# Shaping a minibinder for a bacterial Ryr domain

A tyrosine stood out on the target surface: a helix of the starting binder lay against its ring and hydrogen-bonded to it. The target was a bacterial ryanodine receptor Ryr domain-containing protein, and the binder was a helical minibinder of 91 residues. All structures and binding outcomes here were computed by a model, and none was measured.

Target sequence: MDREQTAERLNDIIDELADIEHERWAHWQRYMHNQCEQRPDGSLVIPPDLAAQWERQIATPYRDLTDQEKESDREQVRKYLPTIVRTLSDP

Starting binder: SSEEMKKRIRNFGLSNDQIVEFGAALARFFVEQAVRRGDPNGYRLAFRLGYALFDELADAYGIPEEEREKLEKELDKAMDEIEAEFRRRLQ

Co-folded model of the target and the binder:
Amino acid sequence: MDREQTAERLNDIIDELADIEHERWAHWQRYMHNQCEQRPDGSLVIPPDLAAQWERQIATPYRDLTDQEKESDREQVRKYLPTIVRTLSDP
Amino acid sequence: SSEEMKKRIRNFGLSNDQIVEFGAALARFFVEQAVRRGDPNGYRLAFRLGYALFDELADAYGIPEEEREKLEKELDKAMDEIEAEFRRRLQ
Repeated sequence: MDREQTAERLNDIIDELADIEHERWAHWQRYMHNQCEQRPDGSLVIPPDLAAQWERQIATPYRDLTDQEKESDREQVRKYLPTIVRTLSDP
Repeated sequence: SSEEMKKRIRNFGLSNDQIVEFGAALARFFVEQAVRRGDPNGYRLAFRLGYALFDELADAYGIPEEEREKLEKELDKAMDEIEAEFRRRLQ
């Protein structure tokens, strides 16, 4: 199967993939909000140590992650994997 | 189970090029979602998931380490192209 056909099949399940991604994004947002200090005006302040930690994680390419960090990403991919394989492998 | 899923993946007979292409396709899909959300850093997460998918597929097919390293360099090139396109779309 060529690249164009692969992209077309993934686009056919775009809403399912987007739903899974939204749940991941929302889970992370709730975690981040819970770590912040809330100001009287309703704004959230990221603690300096967490801000530095998150910037380091953002900047780290996958191949430079620890095995434990890679496993977290791989666990997320496993949620998509049956759907992707089925979609791309169907006749 | 994870073992049953790996057996099904192996039965699809994916080529080494397809394993790279699936990783790149997943990354491209999530880059598009990040662009639509207005998340300027979303491409890094997309790349992490694409590499993680590649790792899952390579493990399922038992790709030898030397060949896996060659395929990772091919994926790196695809990811660089995706990142370059993403940066142009932000201008």

Each design was made from the best one so far, called the reference, and compared with it. Changes always refer to the binder, and were carried forward only when they improved the prediction.

## Helix 3 and the helix 1 contact

The first design combined L45R and L49I, and predicted affinity stayed about the same. Binder L45 had only grazed target E21 and R24, whereas arginine lay against R24 despite their like charges. At position 49, isoleucine kept target V77 and traded Q76 for Y80, preserving a hydrophobic contact.

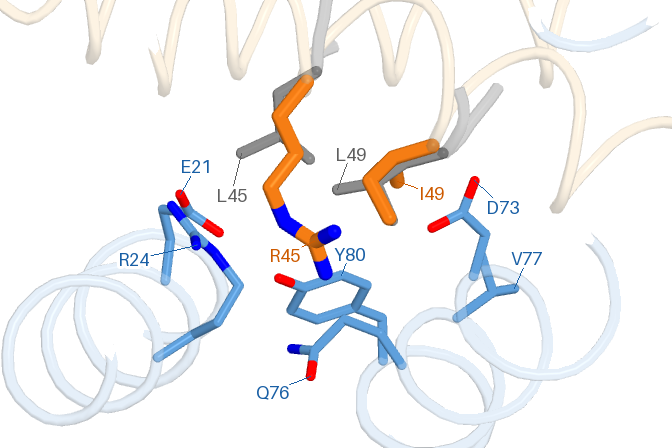
L45R and L49I, with old side chains in gray, new ones in orange, and target residues including R24, V77 and Y80 in blue. Dashes in these pictures mark polar contacts in a single prediction; the text counts only contacts that most of the models share.

F12L with N41F gave a predicted gain and became the reference. In helix 1, leucine retained target V85 and S89 and added L88. In helix 3, N41 had lacked a steady partner, while phenylalanine reached target W28, W54 and I58. Either new hydrophobic contact could have helped, as could a new hydrogen bond from binder R44 to the target I58 backbone.

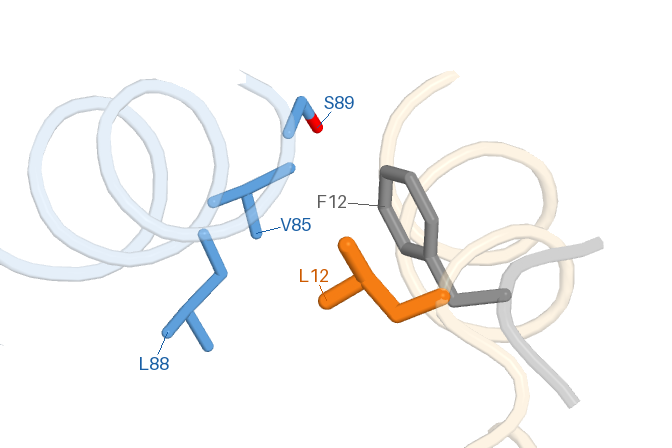
F12L beside target V85, L88 and S89.

## The charged face of helix 3

With R44M and E56V, predicted affinity decreased. Methionine still touched target I58 but could not replace the hydrogen bond to its backbone. Valine gave up the salt bridges from binder E56 to target R74 and R78, and binder D55 replaced D59 in pairing with R74. Removing an acid from this basic patch was a plausible cost.

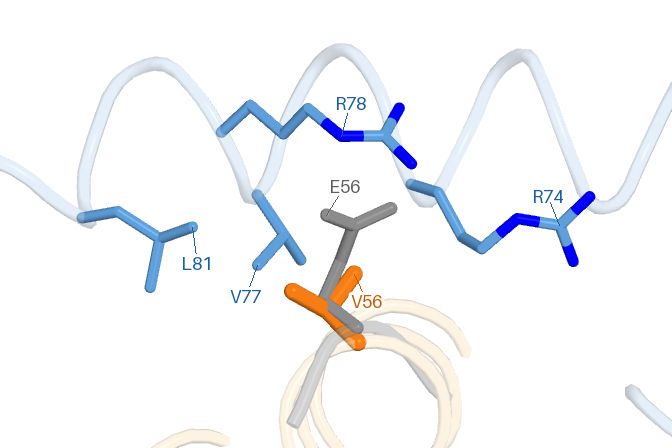
E56V among target R74, V77, R78 and L81.

A25G and R48Y together had little predicted effect. Position 25 made only marginal contact either way. Tyrosine at 48 lost the salt bridge to target D73 but hydrogen-bonded to the backbone of target Q57 and T60, perhaps an even exchange.

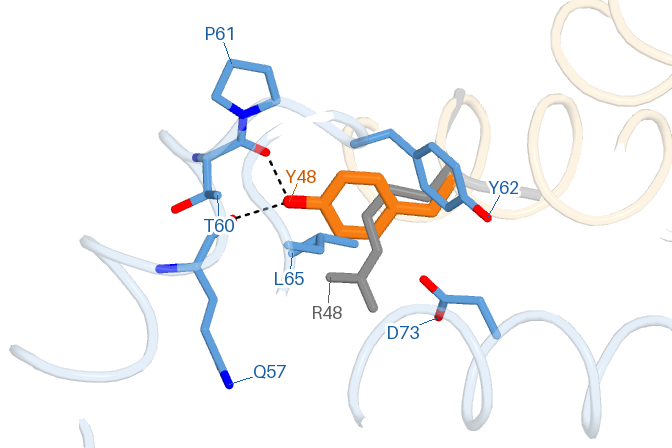
R48Y with target Q57, T60, Y62 and D73.

The design carrying L49K and D59N was predicted to bind worse. Binder L49 had rested on target D73, Q76 and V77, whereas lysine paired with target E21 near the like charge of R24. Asparagine at 59 lost the salt bridge to target R74, as did binder E56, although D55 gained one. Both lost packing and disturbed charge pairing may have contributed.

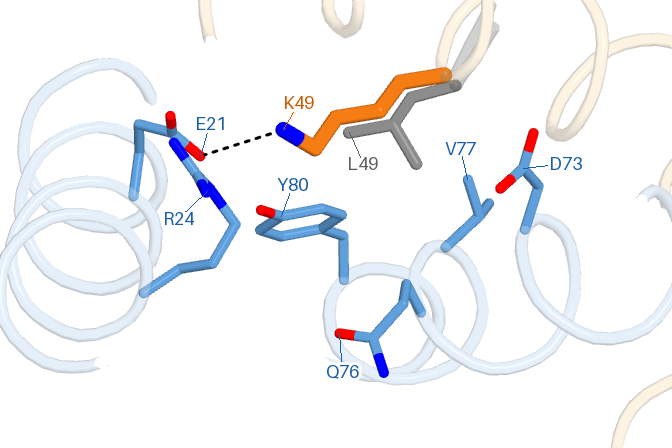
L49K amid target E21, R24, Q76 and V77.

F22L and E56Q left predicted affinity roughly level. Leucine kept target T6 and L88 and added L10. Glutamine replaced the salt bridges at 56 with a hydrogen bond to the target R74 backbone, suggesting that a polar side chain could serve there without a charge.

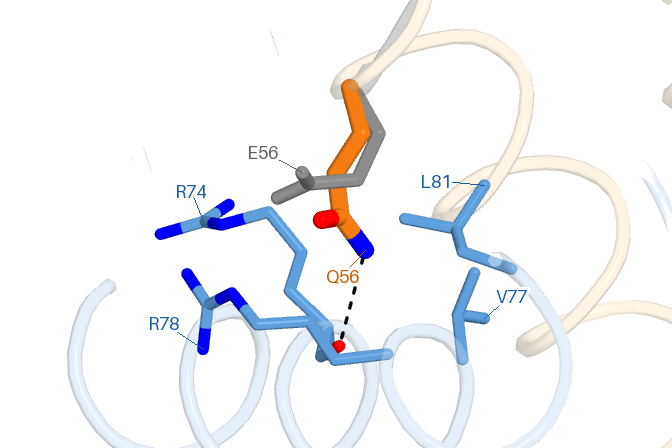
E56Q near target R74, V77 and R78.

## Hydrophobic patches and their borders

F30Y with L53F made no appreciable difference to the prediction. Tyrosine at 30 met target E21 and Y80, as phenylalanine had. The ring at 53 extended beyond target V77 to L81 and I84, but this wider contact brought no evident benefit.

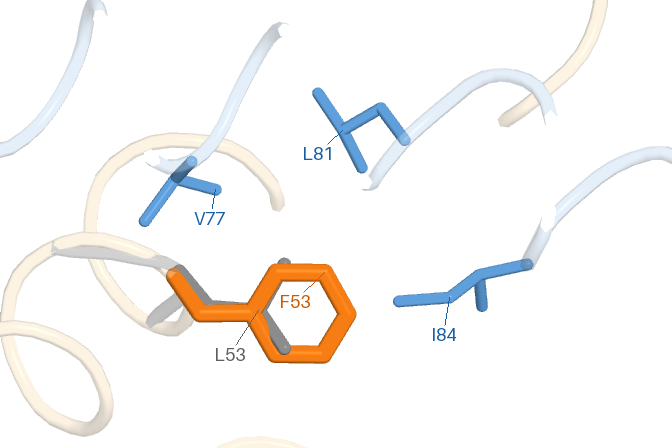
L53F facing target V77, L81 and I84.

For R8L and F41N, the predicted effect was neutral. Position 8 drew back from target V85, and asparagine at 41 lost target W28, W54 and I58. The ring at 41 therefore seemed dispensable, which hinted that F12L had mattered more in the earlier gain.

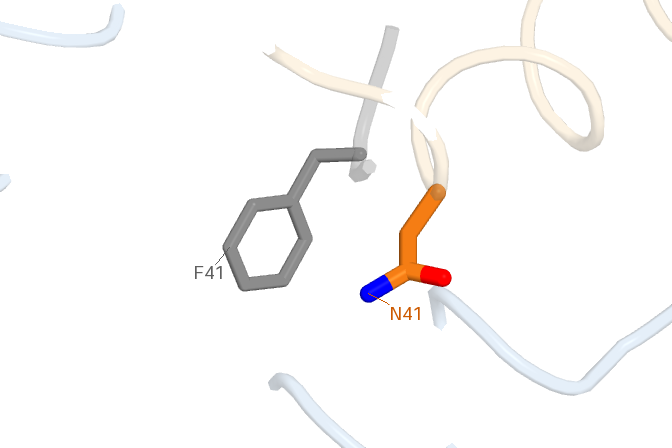
F41N, with the old binder laid onto the new pose and no target residue near enough to draw.

Pairing R8L with R44M also kept predicted binding steady. Contact with target V85 again thinned, and methionine touched target I58 without the backbone hydrogen bond. Since R44M was tolerated here, E56V was the likelier cause of their joint loss.

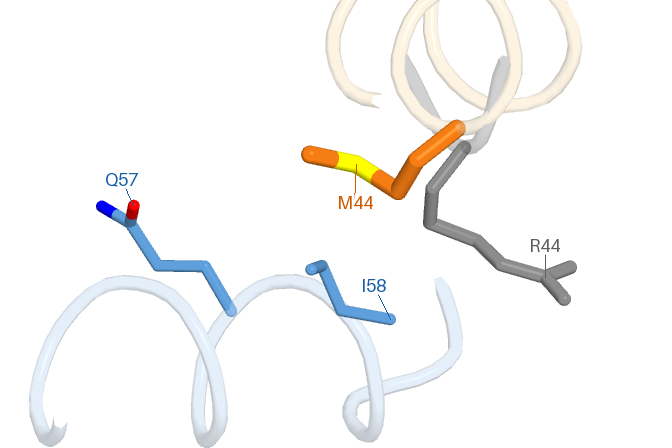
R44M next to target Q57 and I58.

## Along helix 3

F41N and A52L produced a large predicted loss. Binder A52 had been enclosed by target Y62, D73, R74 and V77. The new complex could not be modelled reliably, so its contacts were unknown. F41N had been tolerated before, which pointed to leucine overfilling a space suited to a methyl group.

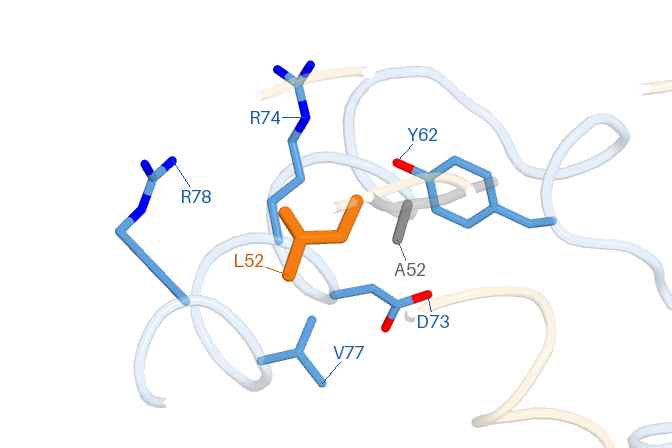
A52L with target Y62, D73, R74 and V77.

L45P alone was predicted to bind about as well as the reference. Proline lost leucine's contact with target R24, binder F41 left target W28 and I58, and binder R44 lost its hydrogen bond. These contacts apparently contributed little.

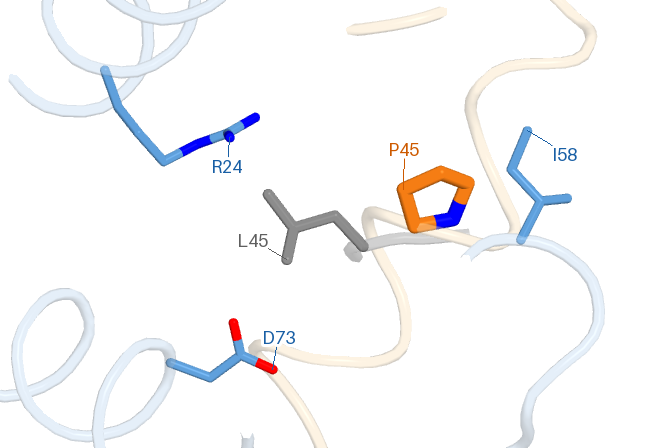
L45P shown with target R24, I58 and D73.

After M5I and F41L, predicted affinity hardly moved. Isoleucine kept target L81 and P82 but not V85, and leucine kept target W28 and I58 but not W54. Both sites seemed to accept a different hydrophobic shape.

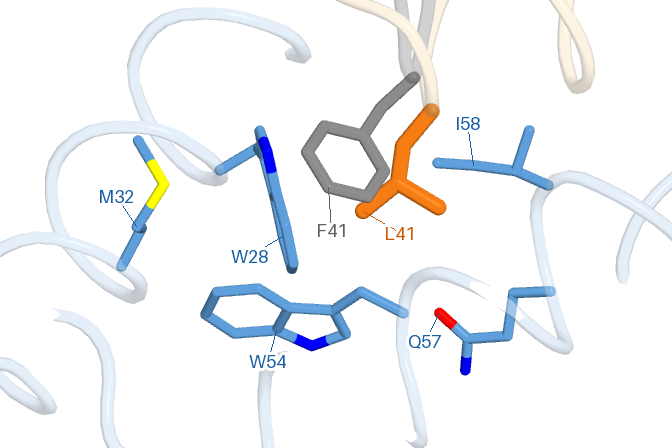
F41L near target W28, W54 and I58.

## The target's N-terminal helix and binder helices 2 and 3

Predicted affinity increased with E21F and R44A, and this design became the reference. Binder E21 had formed a salt bridge with target R3, while phenylalanine lay on T6 and A7. Alanine at 44 still touched target I58, without the hydrogen bond. Covering small residues with a ring or trimming a flexible arginine could each have helped, but neither was tested alone.

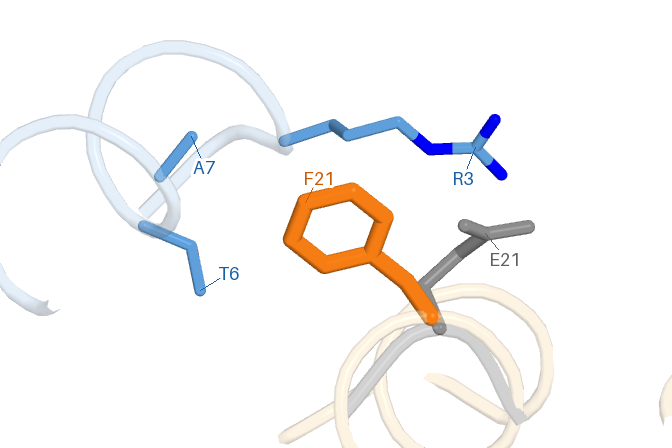
E21F beside target R3, T6 and A7.

F21N and F41W brought neither a predicted gain nor a loss. Asparagine left target T6 and A7, touched R3 and hydrogen-bonded to the M1 backbone. Tryptophan kept target I58 and exchanged W28 for W54. Position 21 thus did not appear to require a ring.

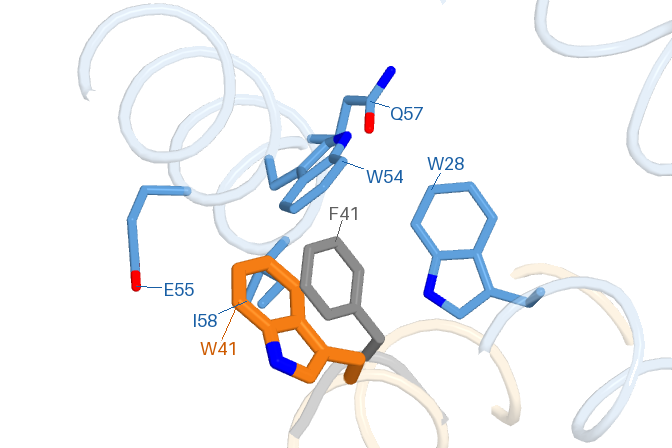
F41W among target W28, W54 and I58.

The predicted effect of L45I with A52L was strongly negative. In the reference, binder L45 touched target R24, and A52 sat against target Y62, D73 and R74. No trustworthy placement emerged for the variant. Because position 45 had accepted even proline, crowding at 52 was again the likely explanation.

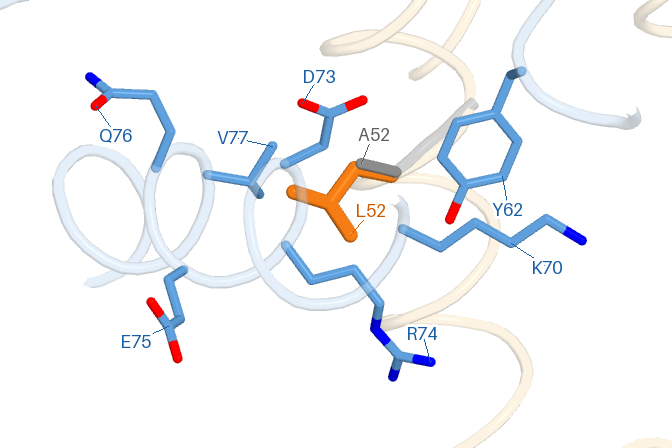
A52L laid onto the earlier design's pose, with target Y62, D73, R74 and V77.

## Helix 2 and the following loop

F22I alone was predicted to bind far better and became the reference. Phenylalanine had touched target T6, L10 and L88, while isoleucine kept only T6. Target L81 now met binder L53 and no longer I9. The contacts did not explain so large a gain. A compact, beta-branched residue may have seated the helix better, since leucine had shown no such benefit alongside E56Q.

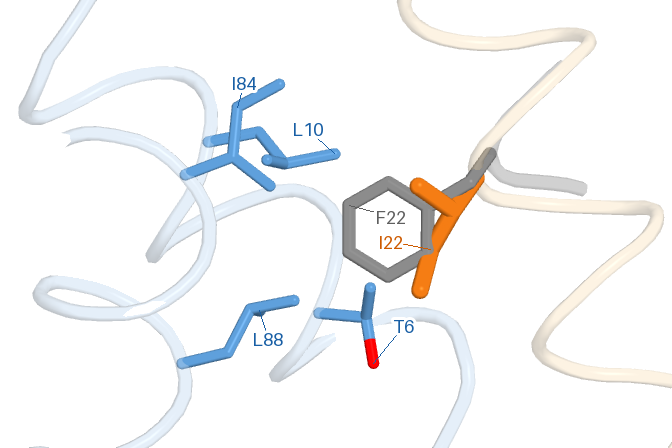
F22I with target T6, L10, I84 and L88.

D39V decreased predicted affinity. This loop position had only brushed target R24 and W25, and valine barely reached W25. However, binder R37 lost its salt bridge to target E21 and its contact with W25, and binder F41 left target W28. Aspartate may have held the loop in a shape that positioned those neighbours.

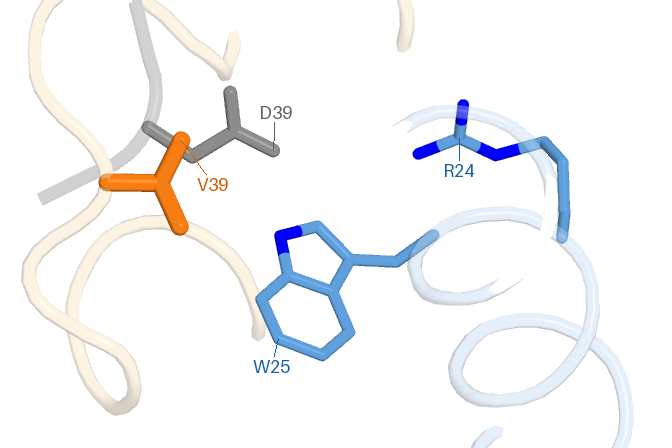
D39V near target R24 and W25.

## The whole interface

The best design carried F12L, E21F, F22I, N41F and R44A. Its interface was confidently modelled, and it was predicted to bind far better than the start.

Final binder: SSEEMKKRIRNLGLSNDQIVFIGAALARFFVEQAVRRGDPFGYALAFRLGYALFDELADAYGIPEEEREKLEKELDKAMDEIEAEFRRRLQ

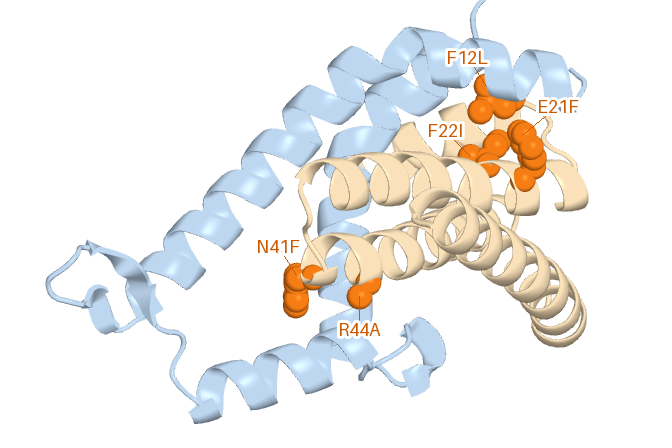
The final complex, with the target in pale blue, the binder in pale orange, and side chains that differ from the start as orange spheres.

The predictions favored hydrophobic side chains along the target's terminal helices: binder L12 against target V85 and L88, and most clearly binder I22 by target T6. Binder F29 lay on target I14, L17 and A18, but was never varied. On helix 3, they favored a small A52 beside target Y62, an aliphatic residue at 49, and an acidic or polar residue at 56 facing target R74 and R78. Binder positions 21, 41, 44, 45 and 48 accepted varied chemistry, and extra contact alone did not ensure a predicted gain.

The predictions argued most strongly against bulk at binder position 52. They also disfavored valine in place of the loop's D39 and, on the less direct evidence of paired changes, valine at 56 and lysine at 49 combined with loss of the acid at 59.